# Designing a nanobody against a DUF4224 protein

The target is a DUF4224 domain-containing protein from Pseudomonas syringae.

Target sequence: MDEIHFLSHEEVCTLTGAKTKAGQITVLKRNGIRHTIKRSGWPCVIASALTGEAVTTTTSGKPKWQPRLVG

Starting nanobody, numbered sequentially rather than by an antibody scheme: QVQLVESGGGLVQTGDSLRLSCAASGRTDSIDTMGWFRQAPGKERELVAAIVWAIGYTYYADFAKGRFTISRDNAKNMLYLRMSSLKPEDTAVYYCAARGGLLIKRRAEYYDYWGQGTQVTVSS

This is the structural model for those sequences.
Amino acid sequence: MDEIHFLSHEEVCTLTGAKTKAGQITVLKRNGIRHTIKRSGWPCVIASALTGEAVTTTTSGKPKWQPRLVG
Amino acid sequence: QVQLVESGGGLVQTGDSLRLSCAASGRTDSIDTMGWFRQAPGKERELVAAIVWAIGYTYYADFAKGRFTISRDNAKNMLYLRMSSLKPEDTAVYYCAARGGLLIKRRAEYYDYWGQGTQVTVSS
Repeated sequence: MDEIHFLSHEEVCTLTGAKTKAGQITVLKRNGIRHTIKRSGWPCVIASALTGEAVTTTTSGKPKWQPRLVG
Repeated sequence: QVQLVESGGGLVQTGDSLRLSCAASGRTDSIDTMGWFRQAPGKERELVAAIVWAIGYTYYADFAKGRFTISRDNAKNMLYLRMSSLKPEDTAVYYCAARGGLLIKRRAEYYDYWGQGTQVTVSS
């Protein structure tokens, strides 16, 4: 079934190596990890975003051939 | 700058279990994800399983689910693949691979470091 697993605050700290909101978001963006921002300002990360499936490829035609490929 | 050395391969029979090990050394602090790939004769390398090192999040290819387990020992810088219920179609060279990036990638081209491989042969 489609269970959504959110990374805990501690997991995001460990994953990113950052303890600040801005630091965590910077690392997530740098790595192309899909996330949202909670009302508190902290990033929210679904575990499946770590598989690189966070960006849908249904529109696919956008730039497959880009000098800067997201990971 | 990162060296990966696989061990634990060999000849086994259908239904057997086998554990592969991968020792990582050098600048291991530059590694964020690791995984196991395999390559059967005449086929391309395919991802078996991967792990996000820091938090232990795992991913498995469909053929590996329920039979194979990836794990790590952070203190020893060791990556493992426990393979059970082995079948002849699991016969392949198994490679340990690593990349600097937090996303698990399925394609071999995204992995920066590779071991030399260890042969697993499963007889019927």

All structures and binding effects here are computed, not measured.

1. What do the CDR3 substitutions G101N, L103I and R106N do? Binder G101 grazes target N31, L103 rests on target I33, L50 and G52, and R106 forms a salt bridge with target E53. Prediction: the variant ranks better and becomes the incumbent, the design later trials build on. The pose shifts, putting I103 against target G32, I33 and T51, and N106 against target W65. New hydrogen bonds may help: N101 reaches the backbone of target N31, and binder I104 pairs backbones with target G52.

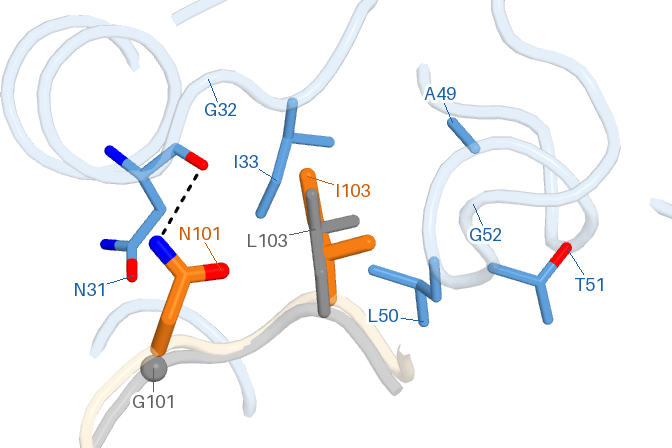
L103I and G101N near target N31, I33 and T51, with old side chains gray, new ones orange and target residues blue. Throughout, dashed lines are the polar contacts of just the one model drawn; the description keeps to bonds found in a majority of the models.

2. How do A54V, I55L and N106H fare? Binder A54 touches target T14, I55 meets target L7, T14 and L15, and N106 contacts target W65. Prediction: they rank far lower. In a shifted pose, L55 adds target E11, but V54 and H106 make only glancing contact. Binder Y57 leaves target L50 and N101 leaves target N31, losses that could explain the drop.

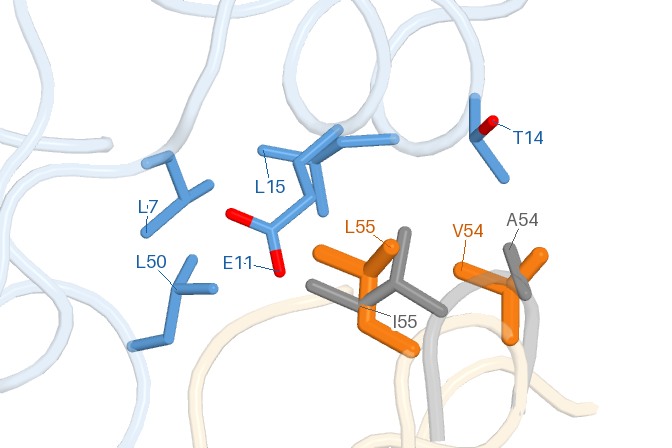
I55L and A54V near target L7, E11, T14 and L15.

3. What about D32T, A54S, I55W and Y59F? Binder D32 skims target N31, A54 and I55 share target T14, and Y59 lies on target T51. Prediction: the set is expected to weaken binding greatly. No reliable pose emerges, so contacts cannot explain why.

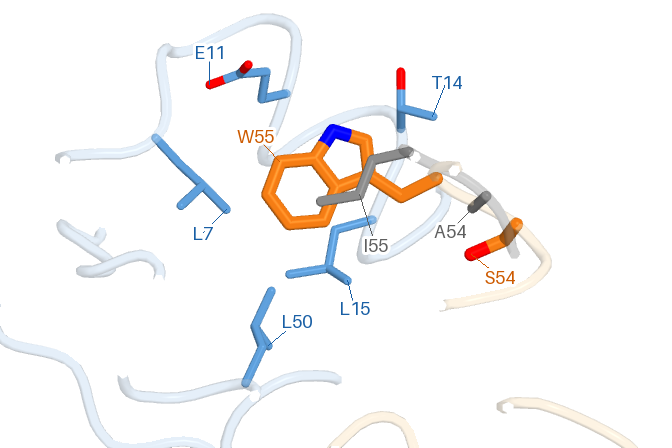
I55W and A54S near target L7, T14 and L15.

4. What follows from Y57L, R107T and Y110R? Binder Y57 covers target A47, L50 and T51, while R107 and Y110 brush target W65 and P67, respectively. Prediction: this design ranks far worse. L57 misses target T51, neither T107 nor R110 holds a contact, and binder N101 and I103 lose packing. Leucine may fill this surface less well than an aromatic ring.

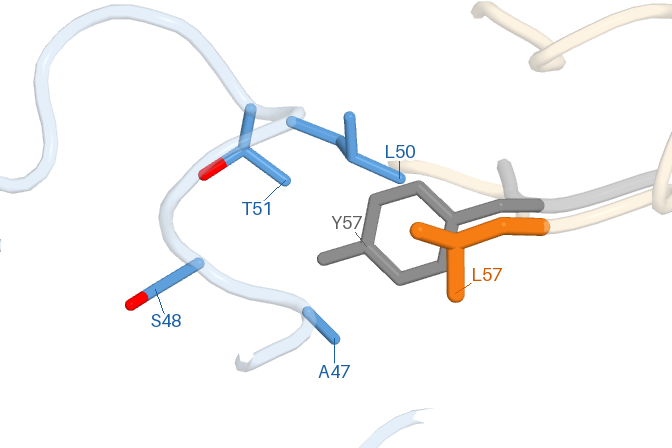
Y57L near target A47, L50 and T51.

5. Where do K105R, N106H and D112T lead? Binder K105 sits on target P67 and N106 on target W65, while D112 has no lasting contact. Prediction: the trio ranks higher and is carried forward. R105 now meets target G52 and H106 meets target E53, with T112 still unengaged. Gathering contacts beside the backbone pairing of binder I104 plausibly steadies CDR3.

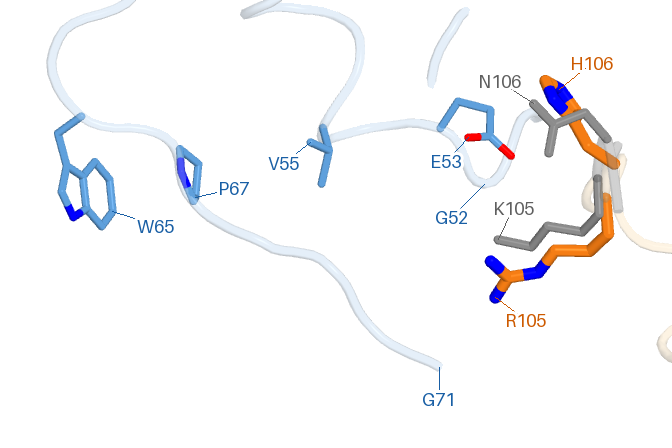
K105R and N106H with target G52, E53, W65 and P67.

6. What happens with Y57W, I103S and R105K? Binder Y57 spans target A47, L50 and T51, I103 touches target G32, I33 and T51, and R105 meets target G52. Prediction: they are computed to be deleterious. W57 keeps the same partners, but S103 only skims target N31 and L50, and K105 grazes target E53. Small, polar serine probably cannot replace isoleucine's hydrophobic packing.

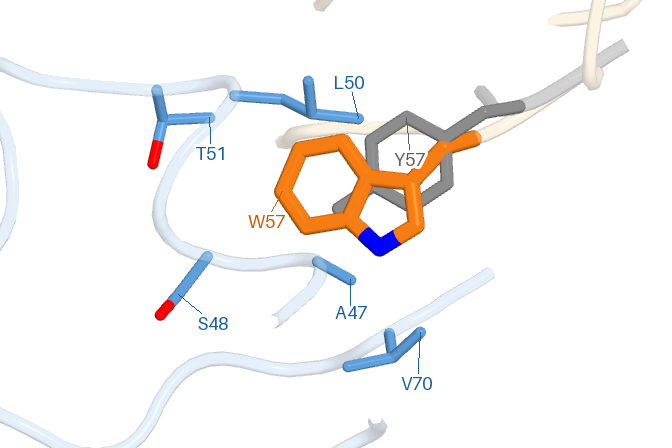
Y57W near target A47, L50 and T51.

7. How do I55L, N101S and Y110N compare? Binder I55 lies against target L7, T14 and L15, N101 hydrogen-bonds to both backbone and side chain of target N31, and Y110 has no stable partner. Prediction: the variant ranks far lower than the incumbent. Its placement is uncertain, though serine may be too short to reproduce asparagine's bonds.

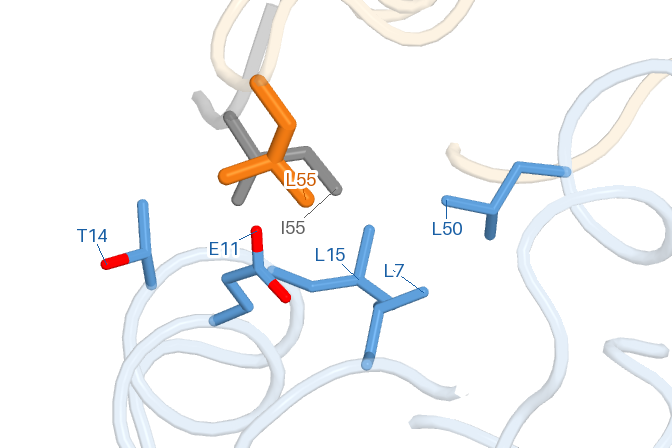
I55L near target L7, T14 and L15.

8. What is the effect of V52F, N101F and R105S? Binder V52 touches target L50, N101 bonds to target N31, and R105 rests on target G52. Prediction: modelled binding is much weaker. There is no dependable pose, but phenylalanine cannot form asparagine's side-chain hydrogen bonds, and either new ring might crowd the interface.

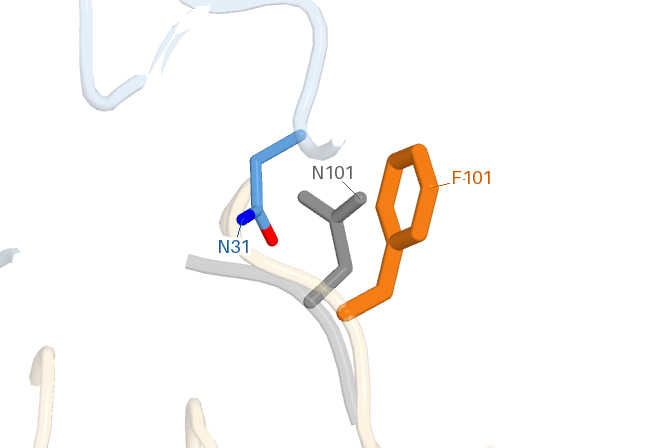
N101F beside target N31, overlaid on the incumbent's pose.

9. What do I55K, Y57V, N101H and R105L bring? Binder I55 and Y57 cover nonpolar surface including target L15 and L50, while N101 and R105 engage target N31 and G52. Prediction: they rank far worse. The complex is too uncertain to read, though placing lysine's charge among leucines could be costly.

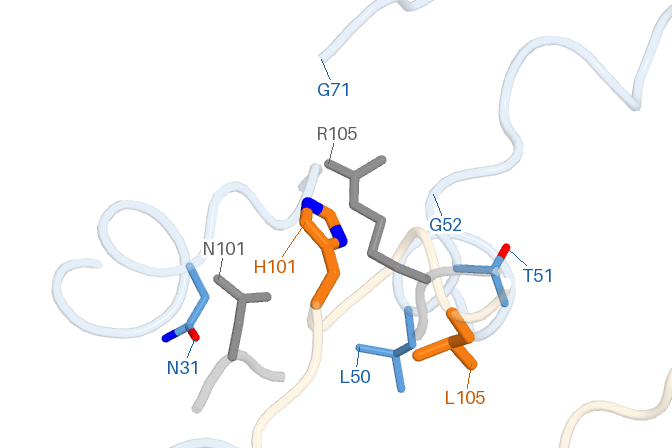
N101H and R105L near target N31 and G52, overlaid on the incumbent's pose.

10. How does CDR2 respond to V52I, A54V, I55L and Y57F? Binder V52 and Y57 share target L50, with Y57 also on target A47 and T51, while binder A54 and I55 share target T14. Prediction: this design ranks better and becomes the incumbent. I52 and F57 retain target L50, V54 adds target L15, and L55 trades target L7 for E11. In CDR3, H106 gains a hydrogen bond to target T51, though N101 and I103 shed some contacts. A closer hydrophobic fit seems likely. A54V and I55L also appeared in trial 2, so their value apparently depends on the surrounding residues.

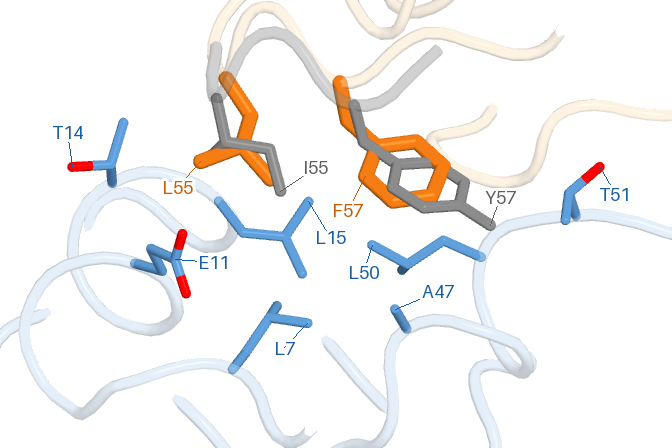
I55L and Y57F near target E11, L15, A47 and L50.

11. What comes of I103L, I104W and R107K? Binder I103 touches target I33, I104 pairs backbones with target L50 and G52, and R107 now forms a salt bridge with target E53. Prediction: the combination is expected to be strongly deleterious. No trustworthy pose results. Tryptophan's bulk might disrupt the backbone pairing, but its effect is not isolated.

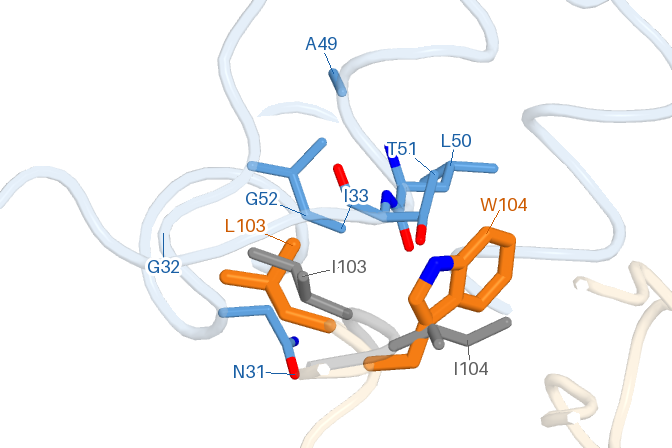
I103L and I104W near target I33, L50 and G52, overlaid on the incumbent's pose.

12. What if the reversions V54A and L55I accompany R105P? Binder V54 and L55 sit on target T14 and L15, and R105 hydrogen-bonds to the backbone of target G52 and E53. Prediction: the result ranks far lower. The pose moves, binder A54 and P105 make only faint contact, and I55 misses target E11. Binder H106 also loses its backbone bond to target E53. Proline, rigid and unable to donate hydrogen bonds, may unsettle this stretch.

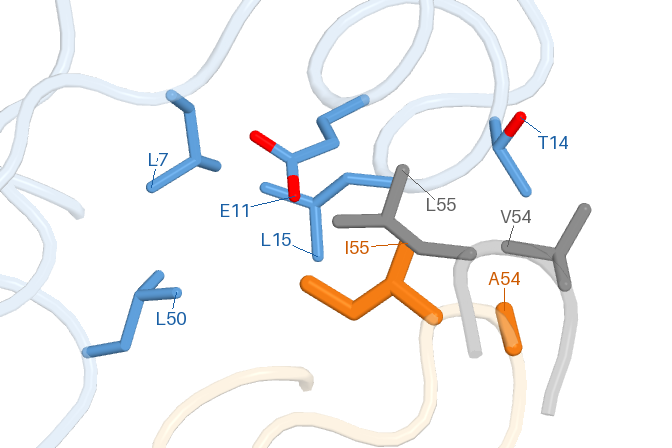
L55I and V54A near target E11, T14 and L15.

13. How do I52F, F57L, R107S and Y110F perform? Binder I52 and F57 press on target L50, R107 pairs with target E53, and Y110 brushes target E53 and A54. Prediction: they are computed to weaken binding sharply. The binding mode is unresolved, but serine cannot keep the salt bridge, which may contribute.

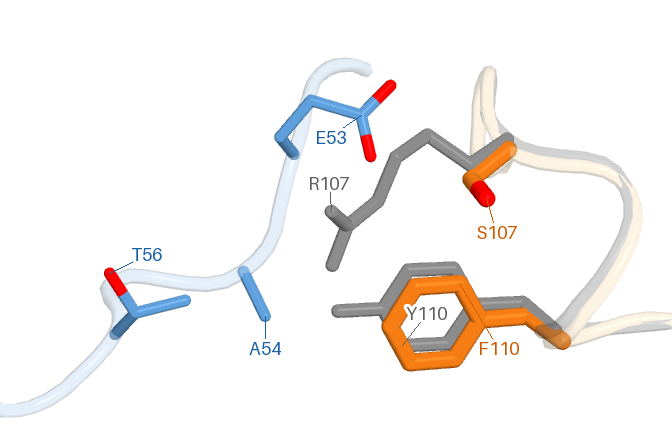
R107S and Y110F near target E53 and A54, overlaid on the incumbent's pose.

14. What about I52W, L102E and I103F? Binder I52 meets target L50, L102 nestles among target L15, N31 and I33, and I103 also touches target I33. Prediction: this set ranks far worse. Without a credible pose the cause is unclear, though burying glutamate in a largely nonpolar site is usually unfavorable.

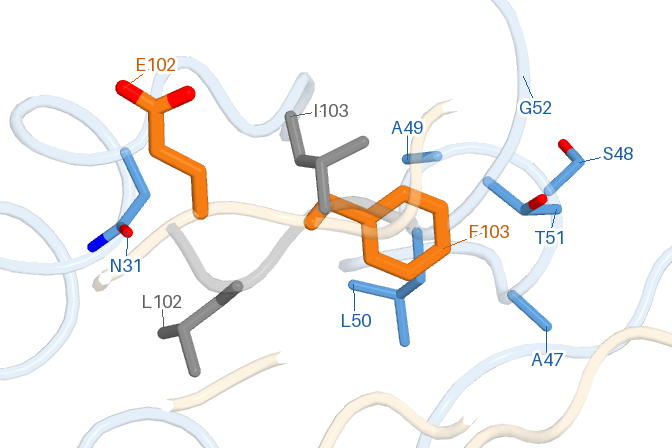
I103F and L102E near target N31 and L50, overlaid on the incumbent's pose.

15. Where do F57L, N101V, L102W and H106Y land? Binder F57 covers target A47 and L50, N101 and L102 hydrogen-bond to target N31, and H106 bonds to target T51 and E53. Prediction: they rank much lower. The pose is unreliable, but valine lacks asparagine's amide, and tryptophan may overfill leucine's site.

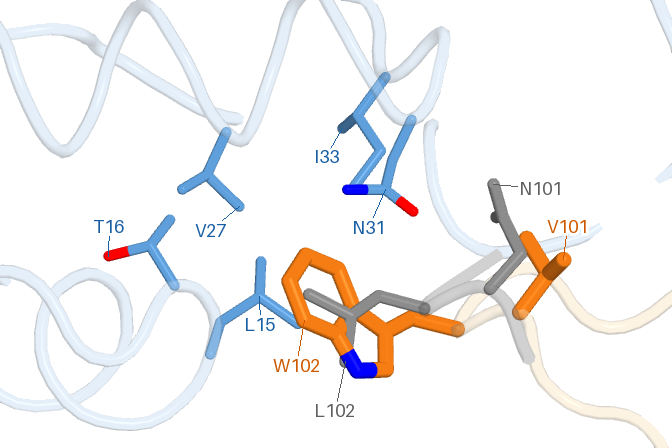
L102W and N101V near target L15, N31 and I33.

16. What do V54S, H106E and Y110H do? Binder V54 lies on target T14 and L15, H106 runs along target T51 to E53, and Y110 skims target E53 and A54. Prediction: the substitutions are expected to be roughly neutral, and the incumbent stays. E106 and H110 hold no contacts, but S54 hydrogen-bonds to the backbone of target L15, which binder I52 now also touches. Gains and losses may cancel.

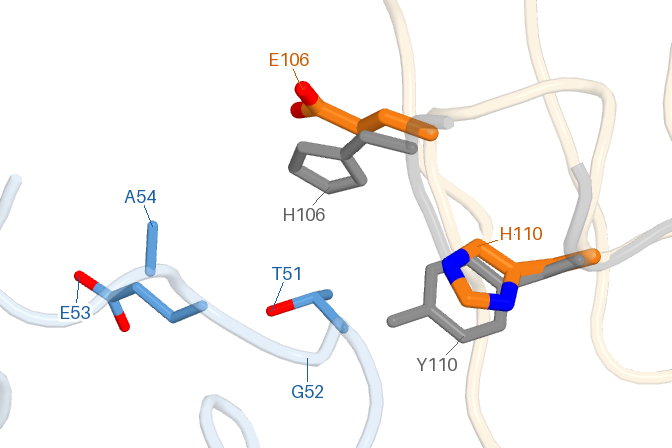
H106E and Y110H near target T51, G52, E53 and A54.

The best design comes from trial 10, retains the substitutions in place after trials 1 and 5, and ranks far better than the start, with a confidently modelled interface.

Final sequence: QVQLVESGGGLVQTGDSLRLSCAASGRTDSIDTMGWFRQAPGKERELVAAIIWVLGFTYYADFAKGRFTISRDNAKNMLYLRMSSLKPEDTAVYYCAARGNLIIRHRAEYYTYWGQGTQVTVSS

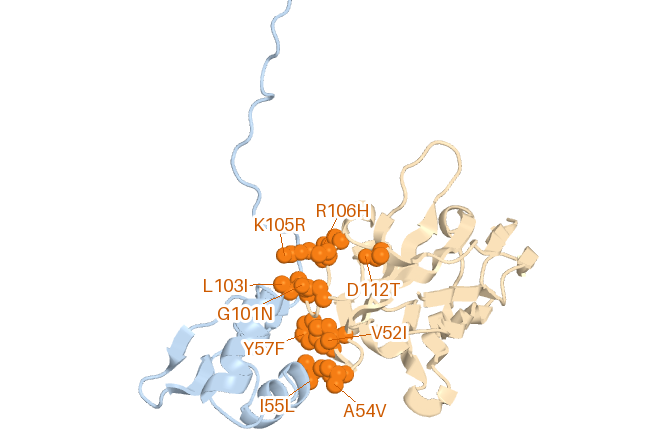
The final complex, with the target pale blue, the binder pale orange and side chains that differ from the start as orange spheres.

What does this target want from a binder? Every trial changes several residues, so individual preferences are inferences. In CDR2, the predictions favor medium-sized hydrophobic side chains: I52 on target L50, and V54 and L55 on the target helix at T14 and L15, although serine appears tolerable at binder position 54. They also favor an aromatic ring, F57, over target A47 and L50.

In CDR3, they favor an amide, N101, bonding to target N31, and aliphatic L102 and I103 against target I33. Binder I104 pairs backbones with target L50 and G52, polar R105 and H106 extend the hydrogen bonding, and R107 supplies a positive charge for target E53.

The predictions disfavor combinations that put bulky aromatics at binder positions 52, 55 or 102 to 104, charges at 55 or 102, aliphatic residues at 57, serine at 103 or proline at 105, as well as those that replace N101 or R107.